The binder covers a surface of a Parabacteroides type II toxin-antitoxin system RelE/ParE family toxin where a helical face meets a strand and its neighbouring loops. The binder is a nanobody, and each chain is numbered sequentially, not by an antibody scheme. All structures and effects here are computed, not measured by experiment.

Target: MAYQVKWMPNAQSQRKEILYYGLQAFGLNAARKMRESIIHMADLLERNPYMGMQEPLLSHYTYTYRSFVFHANYKLVYRVDEATYTIIVVAIWDTRREPKSLANDIDL

Starting nanobody: QVQLQESGGGLVEAGGSLRLSCLGSGLKLLNIWVGWFRQAPGKEREFVASIYKNQSSINYADSVKGRFTISRDNAKNTVYLQMSSLKPEDTAVYYCAGFGIFEALVWGQGTQVTVSS

The nanobody's CDR3 lies against the helices and strand, CDR2 meets the strand and loops, and CDR1 and framework residues pack around target Leu44 and Met51. Each variant is compared with the parent sequence, the best design up to that point.

The p.Asn59Phe change replaces a CDR2 residue that hydrogen-bonds to the backbone of target Tyr50, Met51 and Gly52 and packs against Met53. The variant's predicted binding falls far below the parent sequence's. No reliable pose emerges, probably because a bulky ring cannot supply the amide's hydrogen bonds.

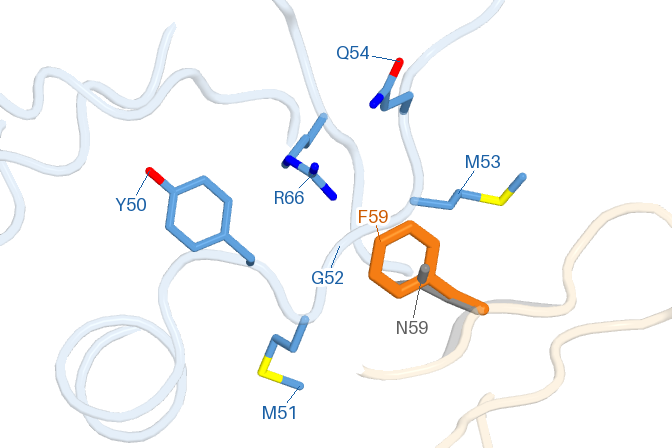
The p.Asn59Phe variant laid onto the parent's pose near target Tyr50 to Gln54 and Arg66, with the old side chain gray, the new orange and target residues blue. Here and below, any dashes link polar atoms that lie close in one sampled model; the text goes by what most predictions agree on, which may be fewer bonds.

Next, p.Ser56Val and p.Asn59Asp alter a serine that grazes target Met53 and the same loop-binding asparagine. Scoring suggests much poorer binding, and the placement is uncertain. Aspartate keeps the shape but cannot donate side-chain hydrogen bonds, a plausible cause, though the valine may contribute.

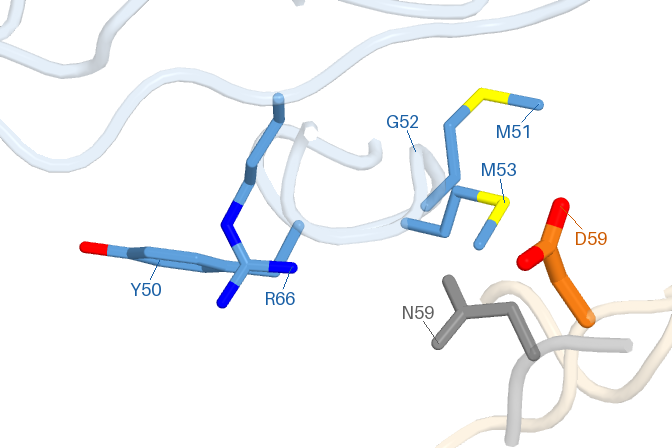
The p.Asn59Asp change beside target Tyr50, Met51, Gly52 and Met53.

In CDR3, p.Phe99Leu and p.Ile101Tyr replace a ring resting on target Ser37, Met41, Phe68 and Phe70 and an isoleucine touching Ala72. Predicted binding trails far behind the parent sequence's. There is no dependable pose; leucine may underfill one space, or tyrosine crowd the other.

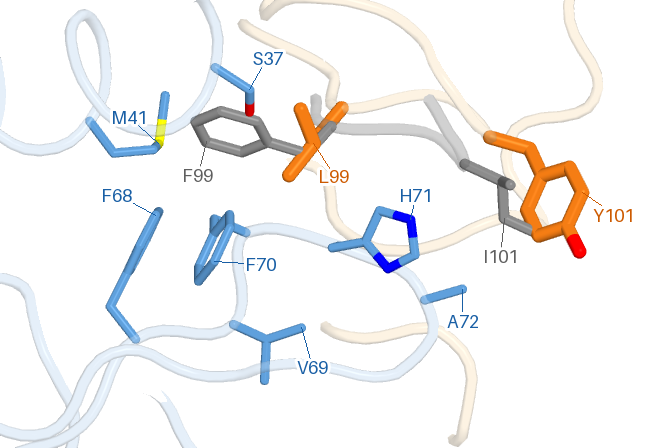
The p.Phe99Leu and p.Ile101Tyr changes near target Ser37, Met41 and Phe68 to Ala72.

The p.Tyr52Ser and p.Ala104Val pair alters a tyrosine that packs on target Val69 and hydrogen-bonds to the Ala72 backbone, plus an alanine skimming Lys33, Glu36, Ser37 and His40. The model indicates severely impaired binding, without a settled pose. Serine probably lacks tyrosine's reach, but valine's effect cannot be separated out.

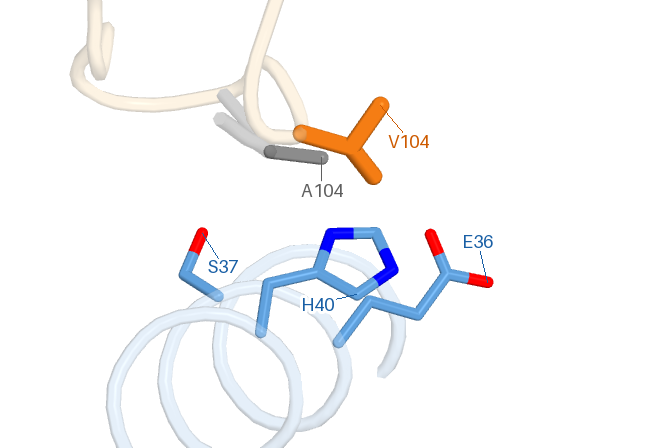
The p.Ala104Val change facing target Glu36, Ser37 and His40.

Another variant combines p.Ser57Asn, at a serine in slight contact with target Met53, and p.Ala104Pro, at that same alanine. It is predicted to outperform the parent sequence, and both changes are carried forward. Asn57 packs against target Val69, and Pro104 against Lys33 and Glu36. Binder Tyr52 adds packing on target His71 and Ala72, and binder Gly100 gains a backbone hydrogen bond to target Ser37, while binder Trp33, Phe99 and Ile101 each give up a contact. Proline may steady CDR3, though neither change is tested alone.

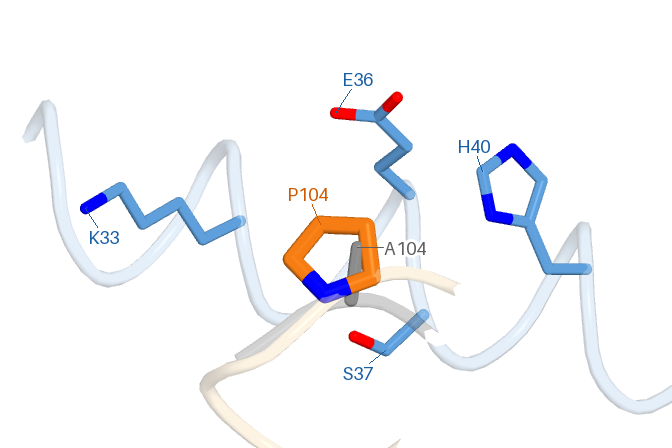
The p.Ala104Pro change beside target Lys33, Glu36, Ser37 and His40.

The p.Leu105Ser change shortens a residue that packs on target His40 and Leu44 and makes a backbone hydrogen bond to His40. Scoring points to far weaker binding. No convincing pose is found, and a small polar side chain likely leaves this part of the helix uncovered.

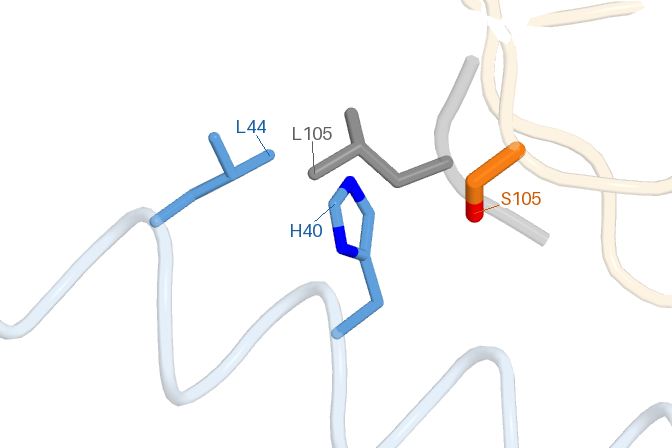
The p.Leu105Ser change near target His40 and Leu44.

With p.Gln55Gly and p.Leu105Ile, that leucine changes alongside a CDR2 glutamine that has no consistent target contact. Computed binding lags far behind the parent sequence's, and the pose is unresolved. Isoleucine stays hydrophobic but branches nearer the backbone, which may spoil the fit; glycine could also loosen CDR2.

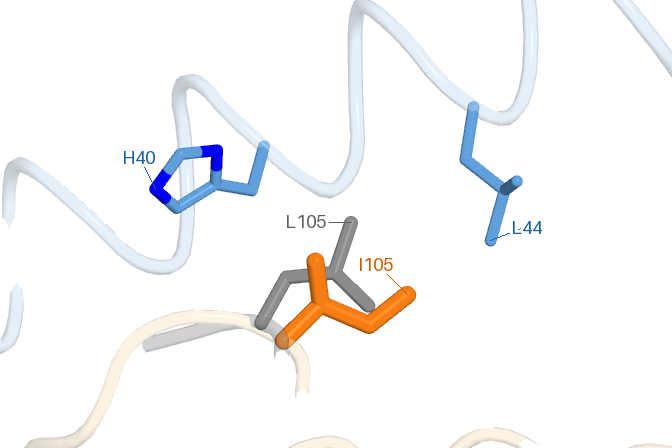
The p.Leu105Ile change near target His40 and Leu44.

The p.Glu103Gln change neutralises a CDR3 residue whose backbone hydrogen-bonds to target Ser37. The model indicates improved binding, so this becomes the parent sequence. Gln103 keeps that bond, while binder Ile101 loses its own to the same serine. The contacts do not explain the gain; removing a negative charge in the vicinity of target Glu36 may help.

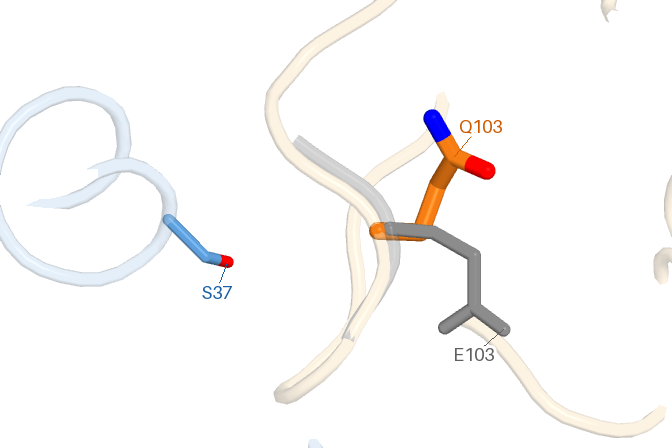
The p.Glu103Gln change beside target Ser37.

Together, p.Phe99Asn and p.Phe102Gln replace two rings, the first now on target Met41, Leu44, Phe68 and Phe70, the second on Phe26, Ala30 and Met34. The variant is expected to underperform the parent sequence badly. It has no reliable placement, plausibly because polar amides suit neither hydrophobic patch, although their individual costs are unknown.

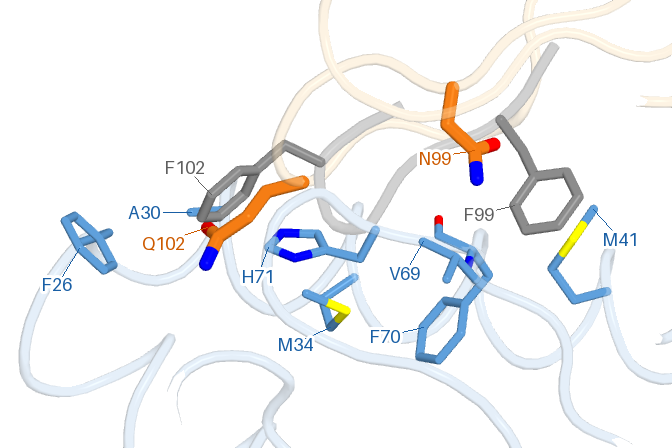
The p.Phe99Asn and p.Phe102Gln changes among target Phe26, Ala30, Met34, Met41 and Phe70.

In the p.Tyr52Ile and p.Pro104Tyr variant, the outgoing tyrosine lies along target Val69, Phe70 and His71 and bonds to the Ala72 backbone, while the proline meets Lys33 and Glu36. Scoring suggests a steep loss of binding. Ile52 retains only target Val69 and His71, and Tyr104 only Glu36. Binder Leu105 picks up target Leu44 but loses its hydrogen bond to His40. Either the missing hydroxyl at 52 or the new bulk at 104 could be responsible.

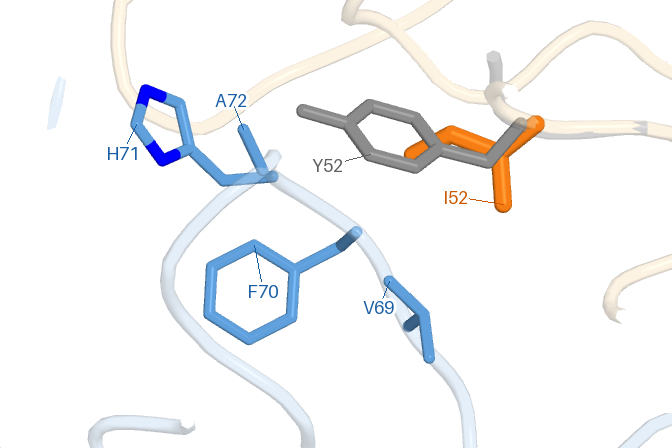
The p.Tyr52Ile change along target Val69, Phe70, His71 and Ala72.

The p.Ile101Leu change moves the branch point of a side chain that now packs on target Met34, Phe70 and His71. Predicted binding far surpasses the parent sequence's, and the change is kept. Leu101 holds those contacts, reaches target Tyr74 and forms a backbone-to-backbone hydrogen bond with Phe70. Binder Asn59 also regains a bond to the target Tyr50 backbone. Branching farther out probably lets the side chain settle deeper and the main chain approach the strand.

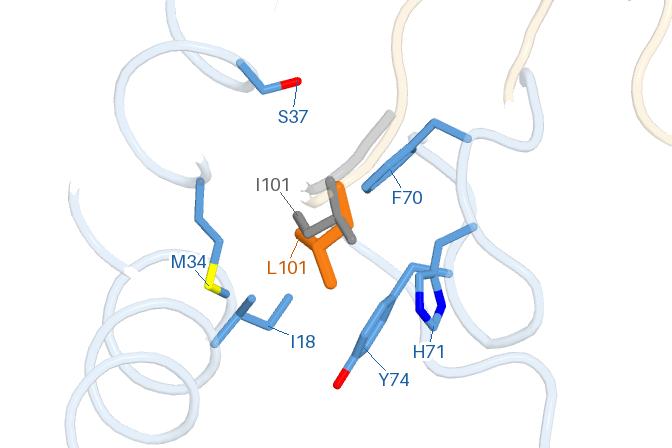
The p.Ile101Leu change among target Ile18, Met34, Phe70, His71 and Tyr74.

With p.Leu101Arg, a long, charged side chain replaces the leucine seated among target Met34, Phe70, His71 and Tyr74. Modelled binding is sharply impaired. No trustworthy pose results, likely because burying a charge in this largely nonpolar pocket is costly.

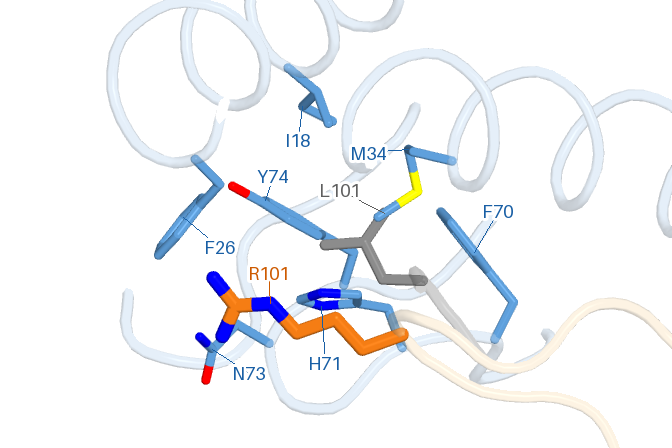
The p.Leu101Arg change among target Phe26, Met34, Phe70, His71 and Tyr74.

The p.Tyr52Val and p.Phe102Ile changes remove the rings lying along target Val69 to Ala72 and over Phe26, Ala30 and Met34. In the prediction, this variant falls well short of the parent sequence. Val52 touches only target Val69 and Ile102 only Met34, and new contacts from binder Lys53 and Leu105 come with losses elsewhere. Smaller aliphatic groups seem unable to span these surfaces, though the two effects are confounded.

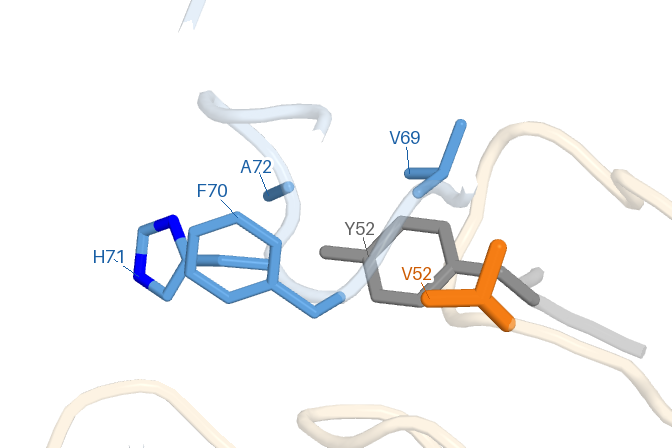
The p.Tyr52Val change beside target Val69, Phe70, His71 and Ala72.

The p.Asn59Leu and p.Gly100Met pair replaces the asparagine bonded to the target's Tyr50 to Gly52 backbone and the glycine bonded to target Ser37. Scoring suggests greatly reduced binding, with no clear pose. Leucine, like the other replacements at 59, has no side-chain hydrogen-bond donor, and methionine may not fit where glycine sits.

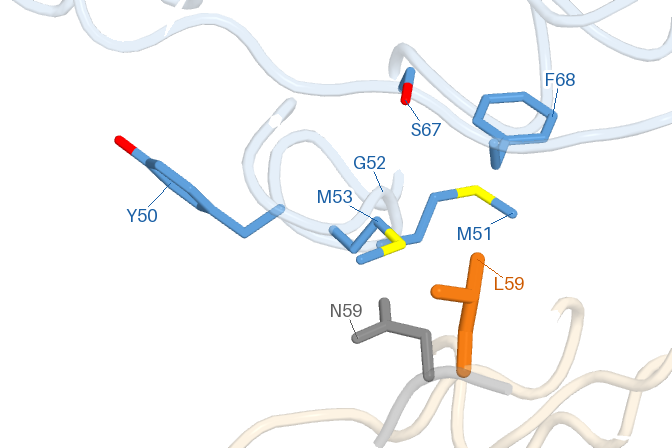
The p.Asn59Leu change near target Tyr50 to Met53, Ser67 and Phe68.

The p.Leu101Tyr change puts a ring in place of the leucine that contacts target Met34, Phe70, His71 and Tyr74. Computed binding trails the parent sequence's by a wide margin. Tyr101 touches only target His71 and Ala72, the backbone bond to Phe70 is gone, and binder Phe37, Asn57 and Phe99 each lose a contact. The ring appears too large for the pocket.

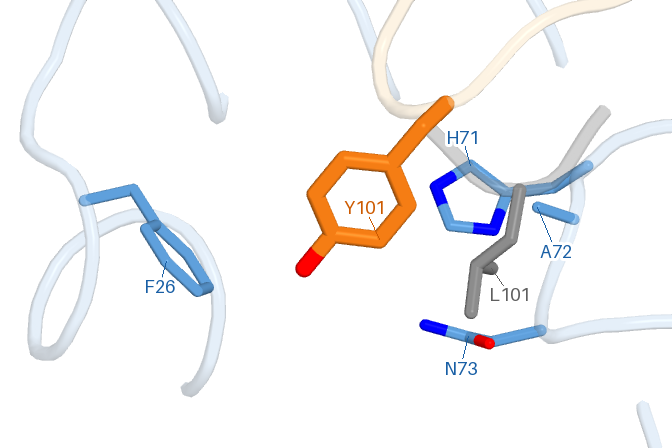
The p.Leu101Tyr change near target Phe26, His71, Ala72 and Asn73, with the old binder laid onto the new pose.

The p.Leu101Lys change substitutes a flexible, charged chain for that same pocket-filling leucine. The model indicates heavily impaired binding and yields no firm pose. As with arginine, the charge probably finds no suitable partner there.

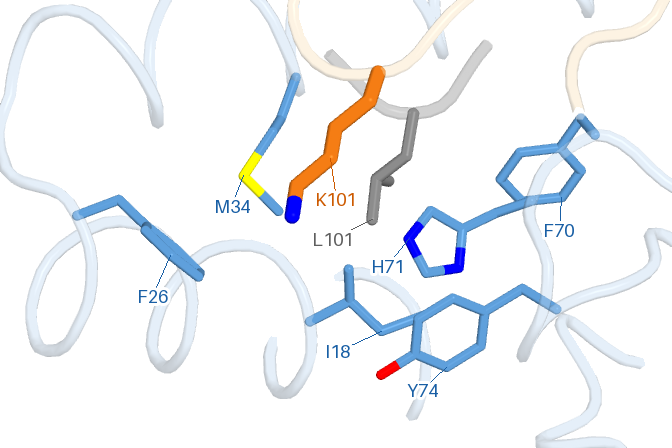
The p.Leu101Lys variant laid onto the parent's pose among target Ile18, Phe26, Met34, Phe70, His71 and Tyr74.

The best design overall carries p.Ser57Asn, p.Ile101Leu, p.Glu103Gln and p.Ala104Pro. Its interface is modelled with confidence, and its predicted binding far exceeds the starting nanobody's.

Final nanobody: QVQLQESGGGLVEAGGSLRLSCLGSGLKLLNIWVGWFRQAPGKEREFVASIYKNQSNINYADSVKGRFTISRDNAKNTVYLQMSSLKPEDTAVYYCAGFGLFQPLVWGQGTQVTVSS

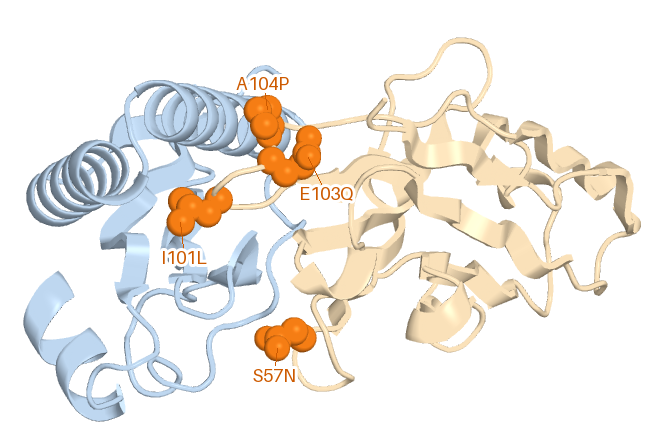
The final complex, with the target pale blue, the binder pale orange and side chains that differ from the start as orange spheres.

Against this target, the predictions favor closely fitted hydrophobic side chains combined with hydrogen bonds to the target backbone. Single changes give the clearest guidance: leucine at binder 101 for the pocket of target Met34, Phe70, His71 and Tyr74; asparagine at 59 for the target's Tyr50 to Gly52 loop; leucine at 105 beside target His40; and neutral glutamine over glutamate at 103. Paired changes support, less directly, keeping binder Tyr52 along the strand, Phe99 and Phe102 on their hydrophobic patches and Gly100 beside target Ser37, and adopting Asn57 with Pro104. Binder Trp33, Phe37, Phe47 and Trp107 also contribute contacts but remain untested. The predictions argue against positive charge or a large ring at 101, losing the amide at 59, a small polar residue at 105, and shrinking the aromatic side chains at 52, 99 and 102.